# Nanobody substitutions at the surface of ribosome-binding factor A

Target, ribosome-binding factor A from Stutzerimonas stutzeri: MAKEFSRTQRIGDQMQRELALLIQREIKDPRLGLITITAVDVSRDLSHAKIFITIMGQDDDQEAIKGNLRILNDAAGFLRMQLGKSMKLRTVPQLHFNYDASIRRGVELSSLIERAVAEDRKHSDERGE

Starting binder, a 123-residue nanobody: QVQLVETGGGLVQAGGSLRLSCVASGGTFVILEMGWFRQAPGKERDFVAGINWGSGSTYYQDSVKGRFTISRDNAKNTVYLQMNSLKPEDTAVYYCKAIVSPGRGSRIAYVVWGRGTLVTVSS

Co-folded model of the target and the binder:
Amino acid sequence: MAKEFSRTQRIGDQMQRELALLIQREIKDPRLGLITITAVDVSRDLSHAKIFITIMGQDDDQEAIKGNLRILNDAAGFLRMQLGKSMKLRTVPQLHFNYDASIRRGVELSSLIERAVAEDRKHSDERGE
Amino acid sequence: QVQLVETGGGLVQAGGSLRLSCVASGGTFVILEMGWFRQAPGKERDFVAGINWGSGSTYYQDSVKGRFTISRDNAKNTVYLQMNSLKPEDTAVYYCKAIVSPGRGSRIAYVVWGRGTLVTVSS
């Protein structure tokens, strides 16, 4: 169990690096923006991978997001084949591209936590603690 | 927590050059991308240039292509913006942006912004 989590993590990390290069070099659609892969979640049995992305400069544009995802998911079979060659894996997961909506939520939550922690510390200091 | 610190802003004559730097520091993190945005007085914040940290791929707004160059130093967690042939319309506060994660395999990536550095281009 721990070994499998470490292996899927290593595979996910390598896929993140390799896919970034492959998308840049191989996807010739001029409508595709600058894709950042923020996470790769590989299933335990290595059959599927969720690829989370953002699109630099276009993250507030829902039509751009839909268009970029369609291009990437249409190319998923081709990208999977290229990964097989570069990663030398016996079995390459099926690729599913998803927009990373958590990016905006994560920033907001972290900011709120930091402010709350700072306020608690300030109040403790003011009370002579 | 990750902080971004910009340097290199200032006043420059039209046709001149400036080099902006942005250093990411604070704790343990993996940089996924970094980039530059700018906000002119009375305008919305606009994308300028970005770089994918893993691949090194770059992307530029059309208005700065050929004049601005984004680059990085992985060892220093630093992104640079070389700005040449500056024009008065390049006057803005320039903000560094990063997408980072706490560690590899983490799905909880987040955006960090710098405080900005003012660039003024006089005619």

Numbering runs sequentially along each chain, without an antibody scheme. The starting binder covers target strand residues T36, T38, A39 and D41, loop residues L34, M56 and G57, and helix residues including Q24 and I103. All three of its CDR loops take part, along with framework residue F47.

Every structure and every effect on binding described here is computed, not measured. Substitutions are always in the binder, and each round is compared with the current lead, initially the starting design.

## Round 1: R107V

Binder R107, in CDR3, forms a salt bridge with target D41 and lies against A39 and F52. The predicted result of R107V is no real difference in affinity, and the lead is unchanged. The binder moves somewhat, and valine rests on target G12. The salt bridge appears dispensable in this setting.

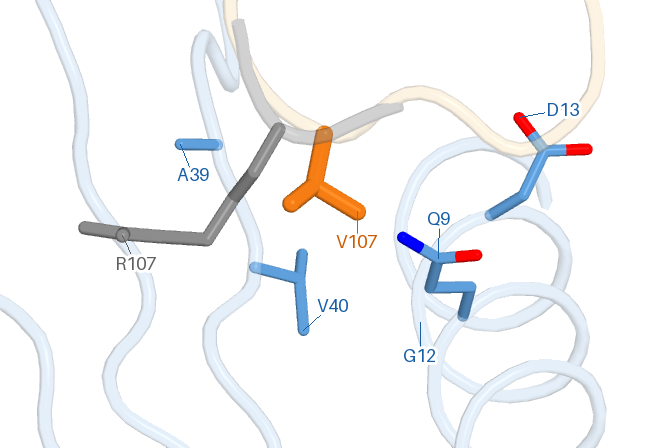
R107V near target G12, A39 and V40, with the old binder laid onto the new pose, the old side chain gray, the new one orange and target residues blue. Only one of the repeated predictions is pictured each time, with dashes for its possible hydrogen bonds; some don't hold up in repeat predictions, and the text doesn't count them.

## Round 2: N52F, S55R, S57E, Y110G

In CDR2, N52 grazes target A20, I35 and T36, S55 contacts L21, and S57 hydrogen-bonds to Q24. Y110 in CDR3 brushes target I103. With all four substituted, predicted binding drops sharply, and the set is discarded. No reliable complex emerges. Added bulk and charge in CDR2 may be responsible, but no single substitution can be blamed.

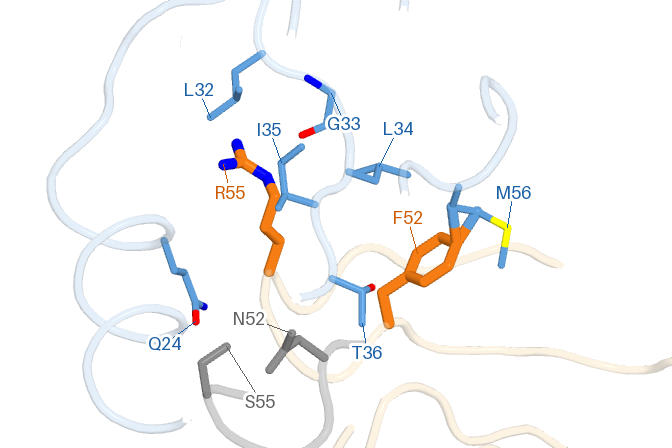
N52F and S55R near target Q24, L34, I35 and T36.

## Round 3: E33R

Binder E33, in CDR1, hydrogen-bonds to target T36 and lies against M56. If E33R is made, the binder is expected to bind far worse, so glutamate stays. The variant has no dependable placement on the target. A long, positively charged side chain probably fits poorly beside T36 and the hydrophobic M56.

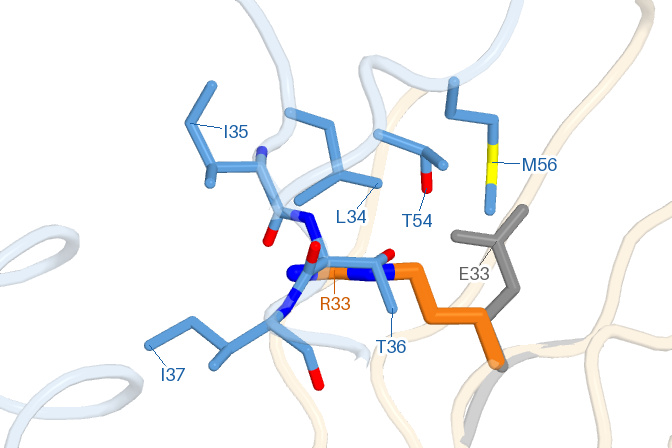
E33R near target L34, T36 and M56, with the variant laid onto the earlier design's pose.

## Round 4: T58I

T58 in CDR2 only skims target L34. The T58I change is computed to be neutral for binding and is not kept. Isoleucine finds no consistent partner, and a small repositioning removes the hydrogen bond from binder S57 to target Q24 and the contact of binder R107 with target F52. Position 58 seems too peripheral to benefit from a more hydrophobic side chain.

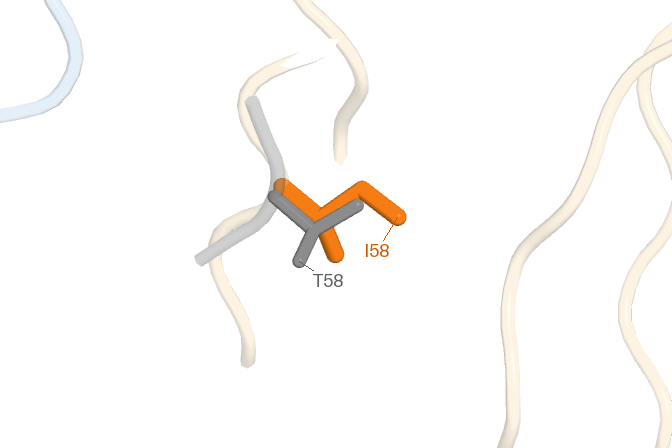
N-to-C neighbours aside, this close-up shows T58I with no target residue near enough to be drawn.

## Round 5: N52I

Binder N52 sits at the margin of target A20, I35 and T36. As a result of N52I, predicted affinity increases, and the variant becomes the current lead.

Isoleucine settles against target L34 and M56, which probably suit a branched hydrocarbon better than a polar amide. As the binder adjusts, its L32 reaches target T36, its S57 reaches target L34, and its R45 pairs with target E114. The gain comes despite losing the S57 hydrogen bond to target Q24 and the R107 contacts with target D41 and F52.

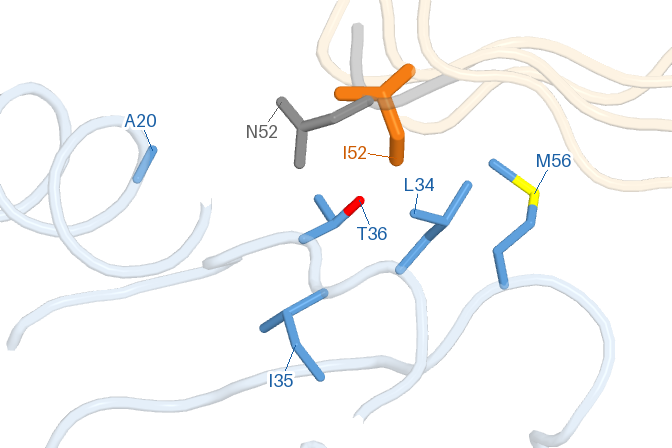
N52I among target A20, L34, T36 and M56.

## Round 6: S106A, R107G, A109S, Y110P

In the lead's CDR3, S106 grazes target Q9, D13 and Q16, and R107 touches Q9. A109 lies on target T38 and shares a backbone hydrogen bond with it, while Y110 brushes I103. The four substitutions together probably make no real difference to predicted affinity, and none is retained. The binder shifts, and none of the new residues holds a lasting contact, suggesting that this stretch contributes little on balance.

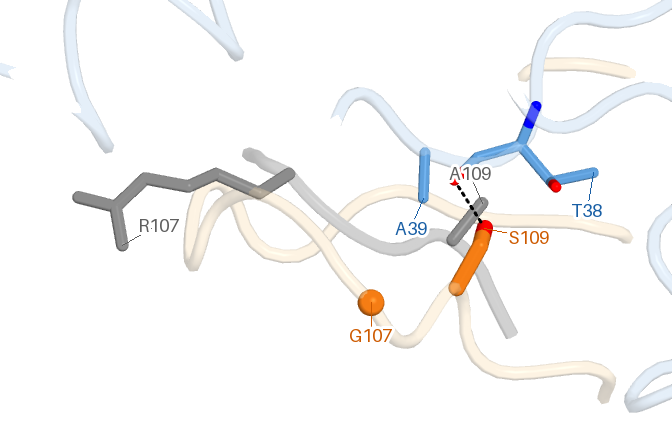
R107G and A109S near target T38 and A39, with the old binder laid onto the new pose.

## Round 7: R104Q

Binder R104, in CDR3, makes only glancing contact with target D13. Given R104Q, modelled binding stays level, and the lead stands. Glutamine is equally marginal to D13, and a shift in placement removes the links from binder R45 to target E114 and from binder R107 to target Q9. A positive charge at 104 appears unnecessary.

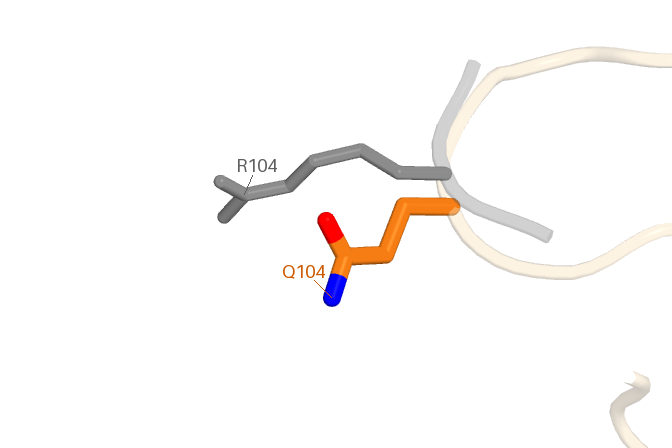
R104Q, with no target residue near enough to be drawn.

## Round 8: G50R, S55N, S57R, Y59I

In CDR2, G50 skims target M56 and S55 skims Q24, while S57 rests on L34 and Y59 covers M56 and G57. With these substitutions, the binder is predicted to bind worse, and they are dropped. It docks differently: R50 grazes target L109 and S110, N55 grazes E129, and R57 and I59 lack steady partners. Crowding at 50 or loss of the ring at 59 could displace it, but the round cannot separate them.

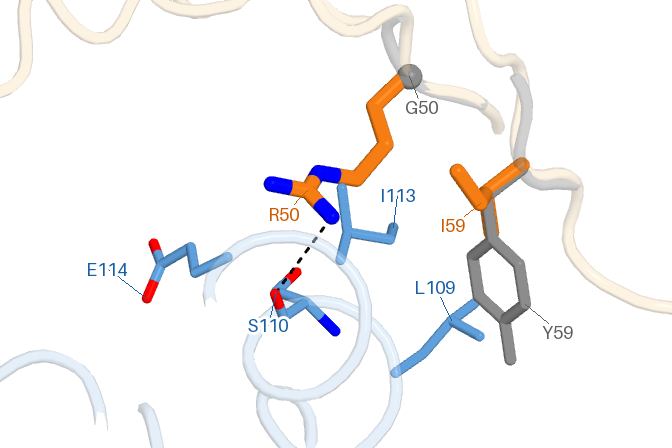
Y59I and G50R near target L109, S110 and I113, with the old binder laid onto the new pose.

## Round 9: E33I, G50A, S57G, Y59F

Binder E33 hydrogen-bonds to target T36 and touches M56, while G50, S57 and Y59 face target M56, L34 and G57 as before. This combination hurts predicted binding and is set aside. The binder adopts another orientation, with I33 against target L112 and I113, F59 against L112, and A50 and G57 disengaged. Losing the T36 hydrogen bond is one plausible cause, though it is not isolated here.

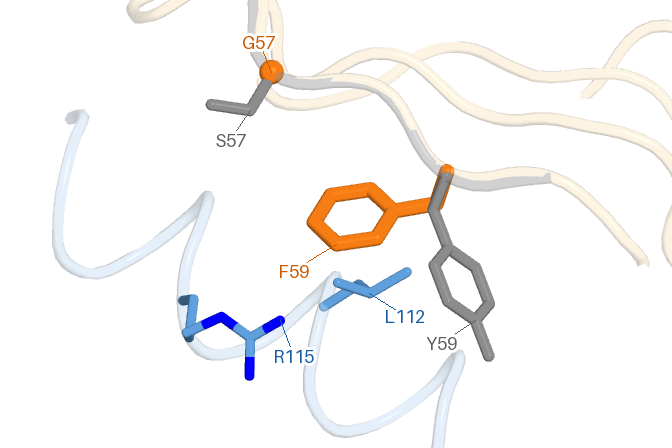
Y59F and S57G near target L112 and R115, with the old binder laid onto the new pose.

## Round 10: I99W

I99 in CDR3 lightly touches target T38, T54 and I103. As a result of I99W, computed affinity decreases steeply, and isoleucine is kept. No well-defined complex is obtained. Light contact need not mean spare room, and the rigid indole is probably too large for this space over the target's strands.

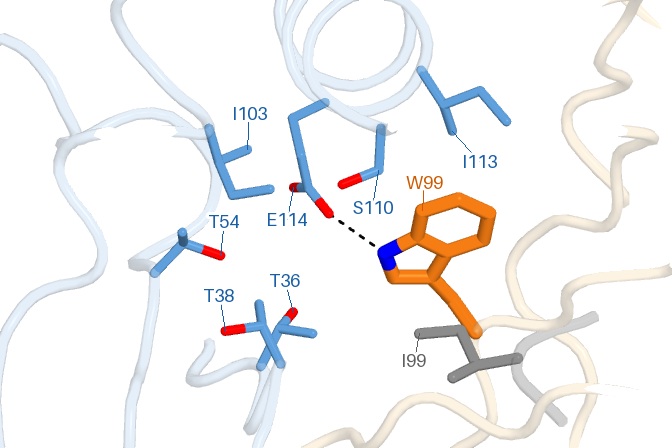
I99W near target T36, T38, T54 and I103.

## Round 11: S55L

Binder S55 lies just within reach of target Q24. The prediction for S55L is essentially unchanged affinity, so the lead keeps serine. Leucine does make fuller contact, with target L21 and Q24, but added packing at this edge of the site apparently brings little.

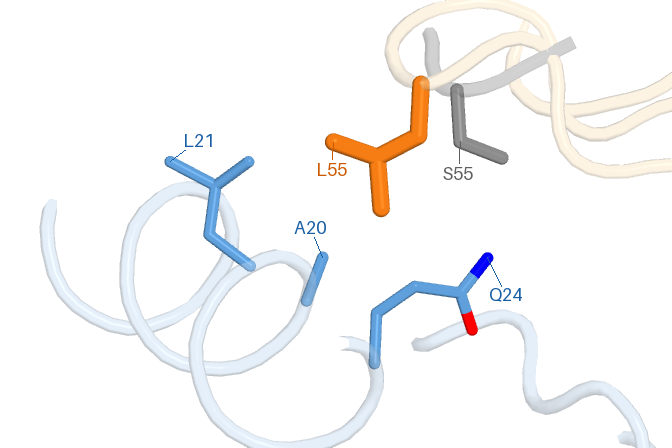
S55L beside target A20, L21 and Q24.

## Round 12: E33T

Binder E33 still hydrogen-bonds to target T36 and contacts M56. Given E33T, predicted binding rises, and this variant becomes the current lead.

Threonine keeps a hydrogen bond to target T36 and nestles against L34, T36 and M56. The binder resettles, bringing framework F37 onto target M56 and G57, and F47 onto target L34. It gives up the R45 salt bridge, the I52 contact with target M56 and the S57 contact with target L34. A short, uncharged side chain probably lets the binder approach this hydrophobic patch more closely while still satisfying T36.

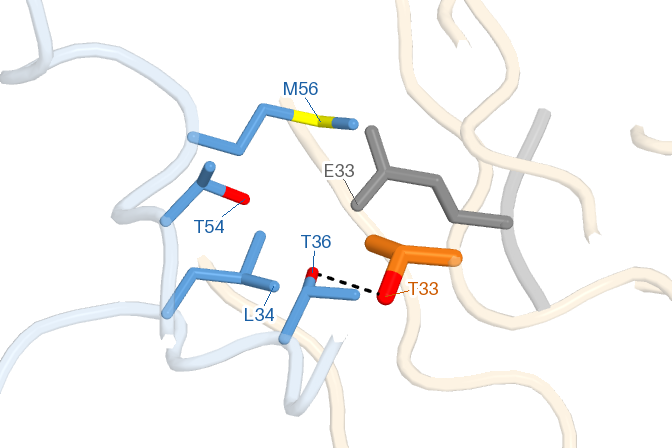
E33T among target L34, T36, T54 and M56.

## Round 13: T33Y

Binder T33 hydrogen-bonds to target T36 and fits against L34 and M56. If T33Y is made, the binder is expected to bind worse, so threonine stays. The docking changes, and tyrosine ends up against target I113. It also carries a hydroxyl, but its ring probably makes it too long for the space threonine fills.

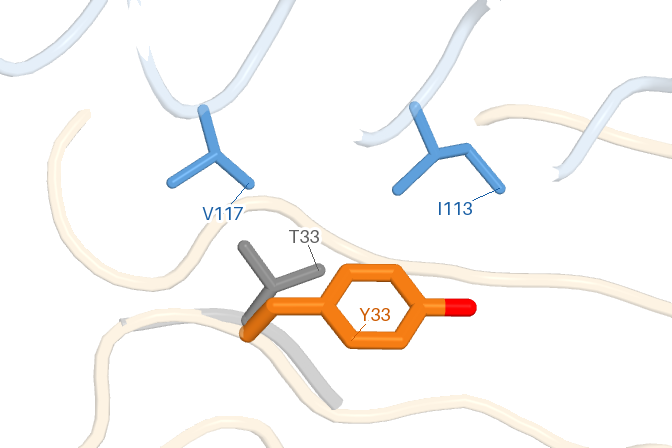
T33Y near target I113 and V117, with the old binder laid onto the new pose.

## Round 14: S57R, T58A, R104G, V111I

In the current lead, S57 hydrogen-bonds to target Q24, T58 has no steady partner, R104 grazes target D13, and V111 rests on target I103. Together these changes help predicted binding, and all four pass into the new lead.

I111 maintains the I103 contact, R57 only brushes Q24, and A58 and G104 have no consistent contacts. Binder T33 loses target M56, and binder Y59 loses a hydrogen bond to the backbone of target G33. These contacts do not explain the gain, and this round alone credits no single substitution.

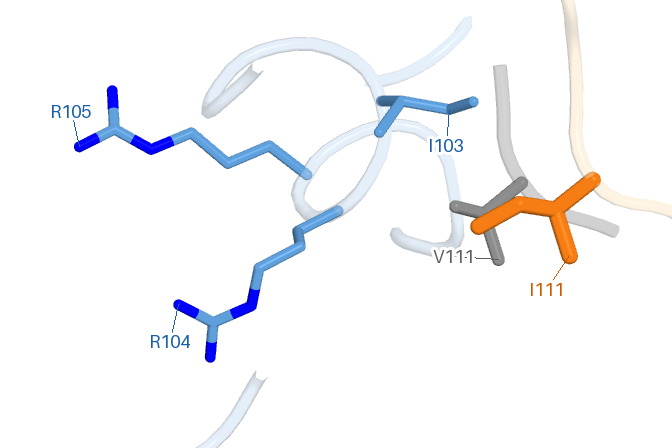
V111I beside target I103, R104 and R105.

## Round 15: R57S

Binder R57 makes only slight contact with target Q24. As a result of reverting it to serine, predicted affinity decreases, and arginine is retained. Yet serine sits more fully against Q24, and binder I111 gains target V107. The reversion shows that R57 contributes in this background, for a reason the contacts do not reveal.

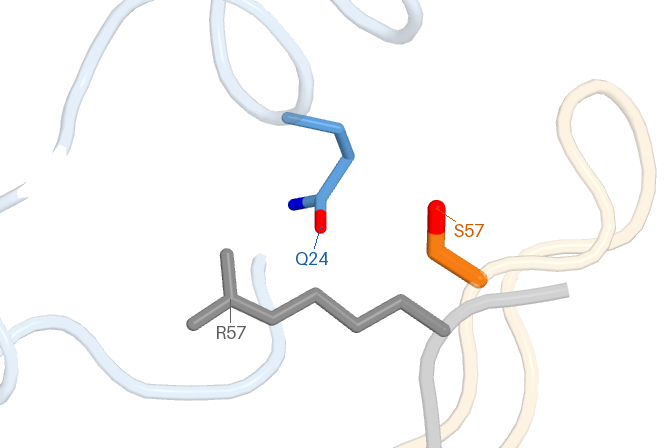
R57S beside target Q24.

## Round 16: T33A

Binder T33 lies against target L34 and T36 and hydrogen-bonds to the latter. The prediction for T33A is a large loss of affinity, and it is not adopted. Alanine merely grazes target T36 and M56. Binder R57 moves onto target Q24, but I52 and Y59 lose their hold on it. Small size alone is evidently insufficient at 33, where threonine's hydroxyl and methyl probably both matter.

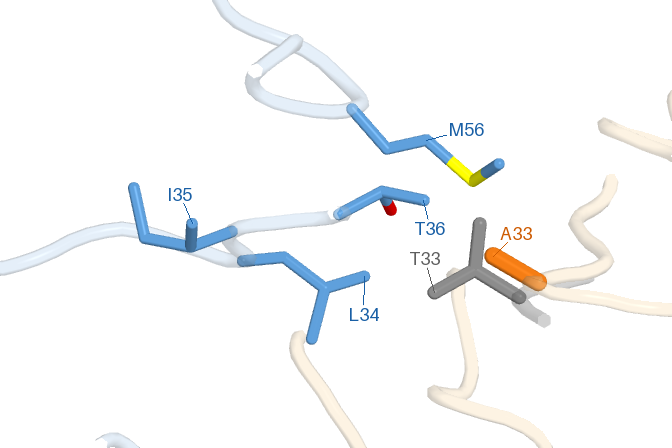
T33A near target L34, T36 and M56.

## Round 17: K97R

Binder K97, at the base of CDR3, is in light contact with target M56 and D59. Given K97R, modelled binding drops sharply, and lysine stays. Arginine forms a salt bridge with target D59, and binder R107 gains a hydrogen bond to the backbone of target V40, but binder I99 loses target M56. The bulkier guanidinium may disturb packing around M56, at a cost the new polar contacts do not repay.

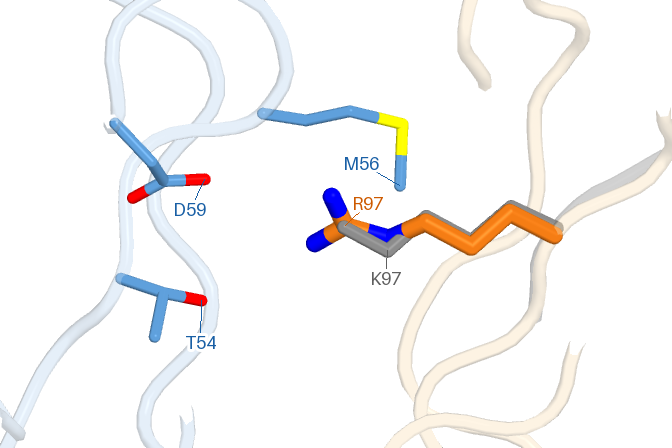
K97R near target T54, M56 and D59.

## Final design

The best design is the round 14 lead, carrying E33T, N52I, S57R, T58A, R104G and V111I. Its predicted binding is far better than that of the starting design, and its interface is modelled with confidence.

Final sequence: QVQLVETGGGLVQAGGSLRLSCVASGGTFVILTMGWFRQAPGKERDFVAGIIWGSGRAYYQDSVKGRFTISRDNAKNTVYLQMNSLKPEDTAVYYCKAIVSPGGGSRIAYIVWGRGTLVTVSS

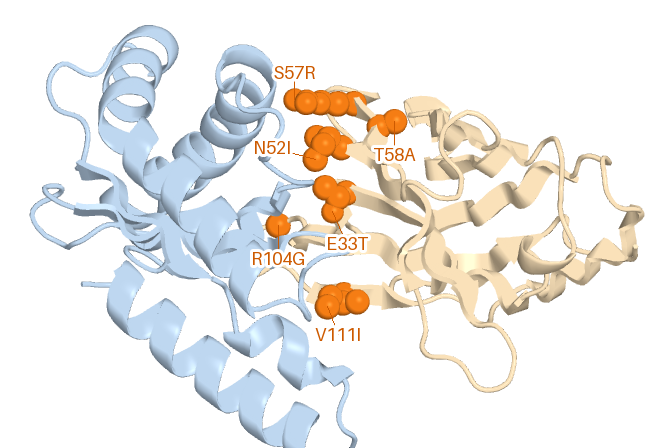
The whole final complex, with the target pale blue, the binder pale orange and side chains that differ from the start as orange spheres.

## What the target wants from a binder

The predictions favor close, largely hydrophobic coverage of target L34, T36, M56 and G57. Binder position 33 does best with threonine, which is compact and hydrogen-bonds to T36, and position 52 with isoleucine, which meets L34 and Q24. Binder I99 covers target T36 and M56, and framework F37 and F47 cover target M56 and G57, although those two phenylalanines are untested.

Around this core, binder Y59 hydrogen-bonds to target Q24, binder I111 meets target I103, and arginine is favored over serine at 57. Binder positions 55, 58, 104 and 107 each tolerate a single substitution with little predicted effect, so the final salt bridge from R107 to target D41 may be optional.

The predictions argue against arginine, tyrosine or alanine at 33, tryptophan at 99 and arginine at 97. Added contacts or salt bridges are not enough in themselves, and appear worthwhile only if the fit around target L34, T36 and M56 is preserved.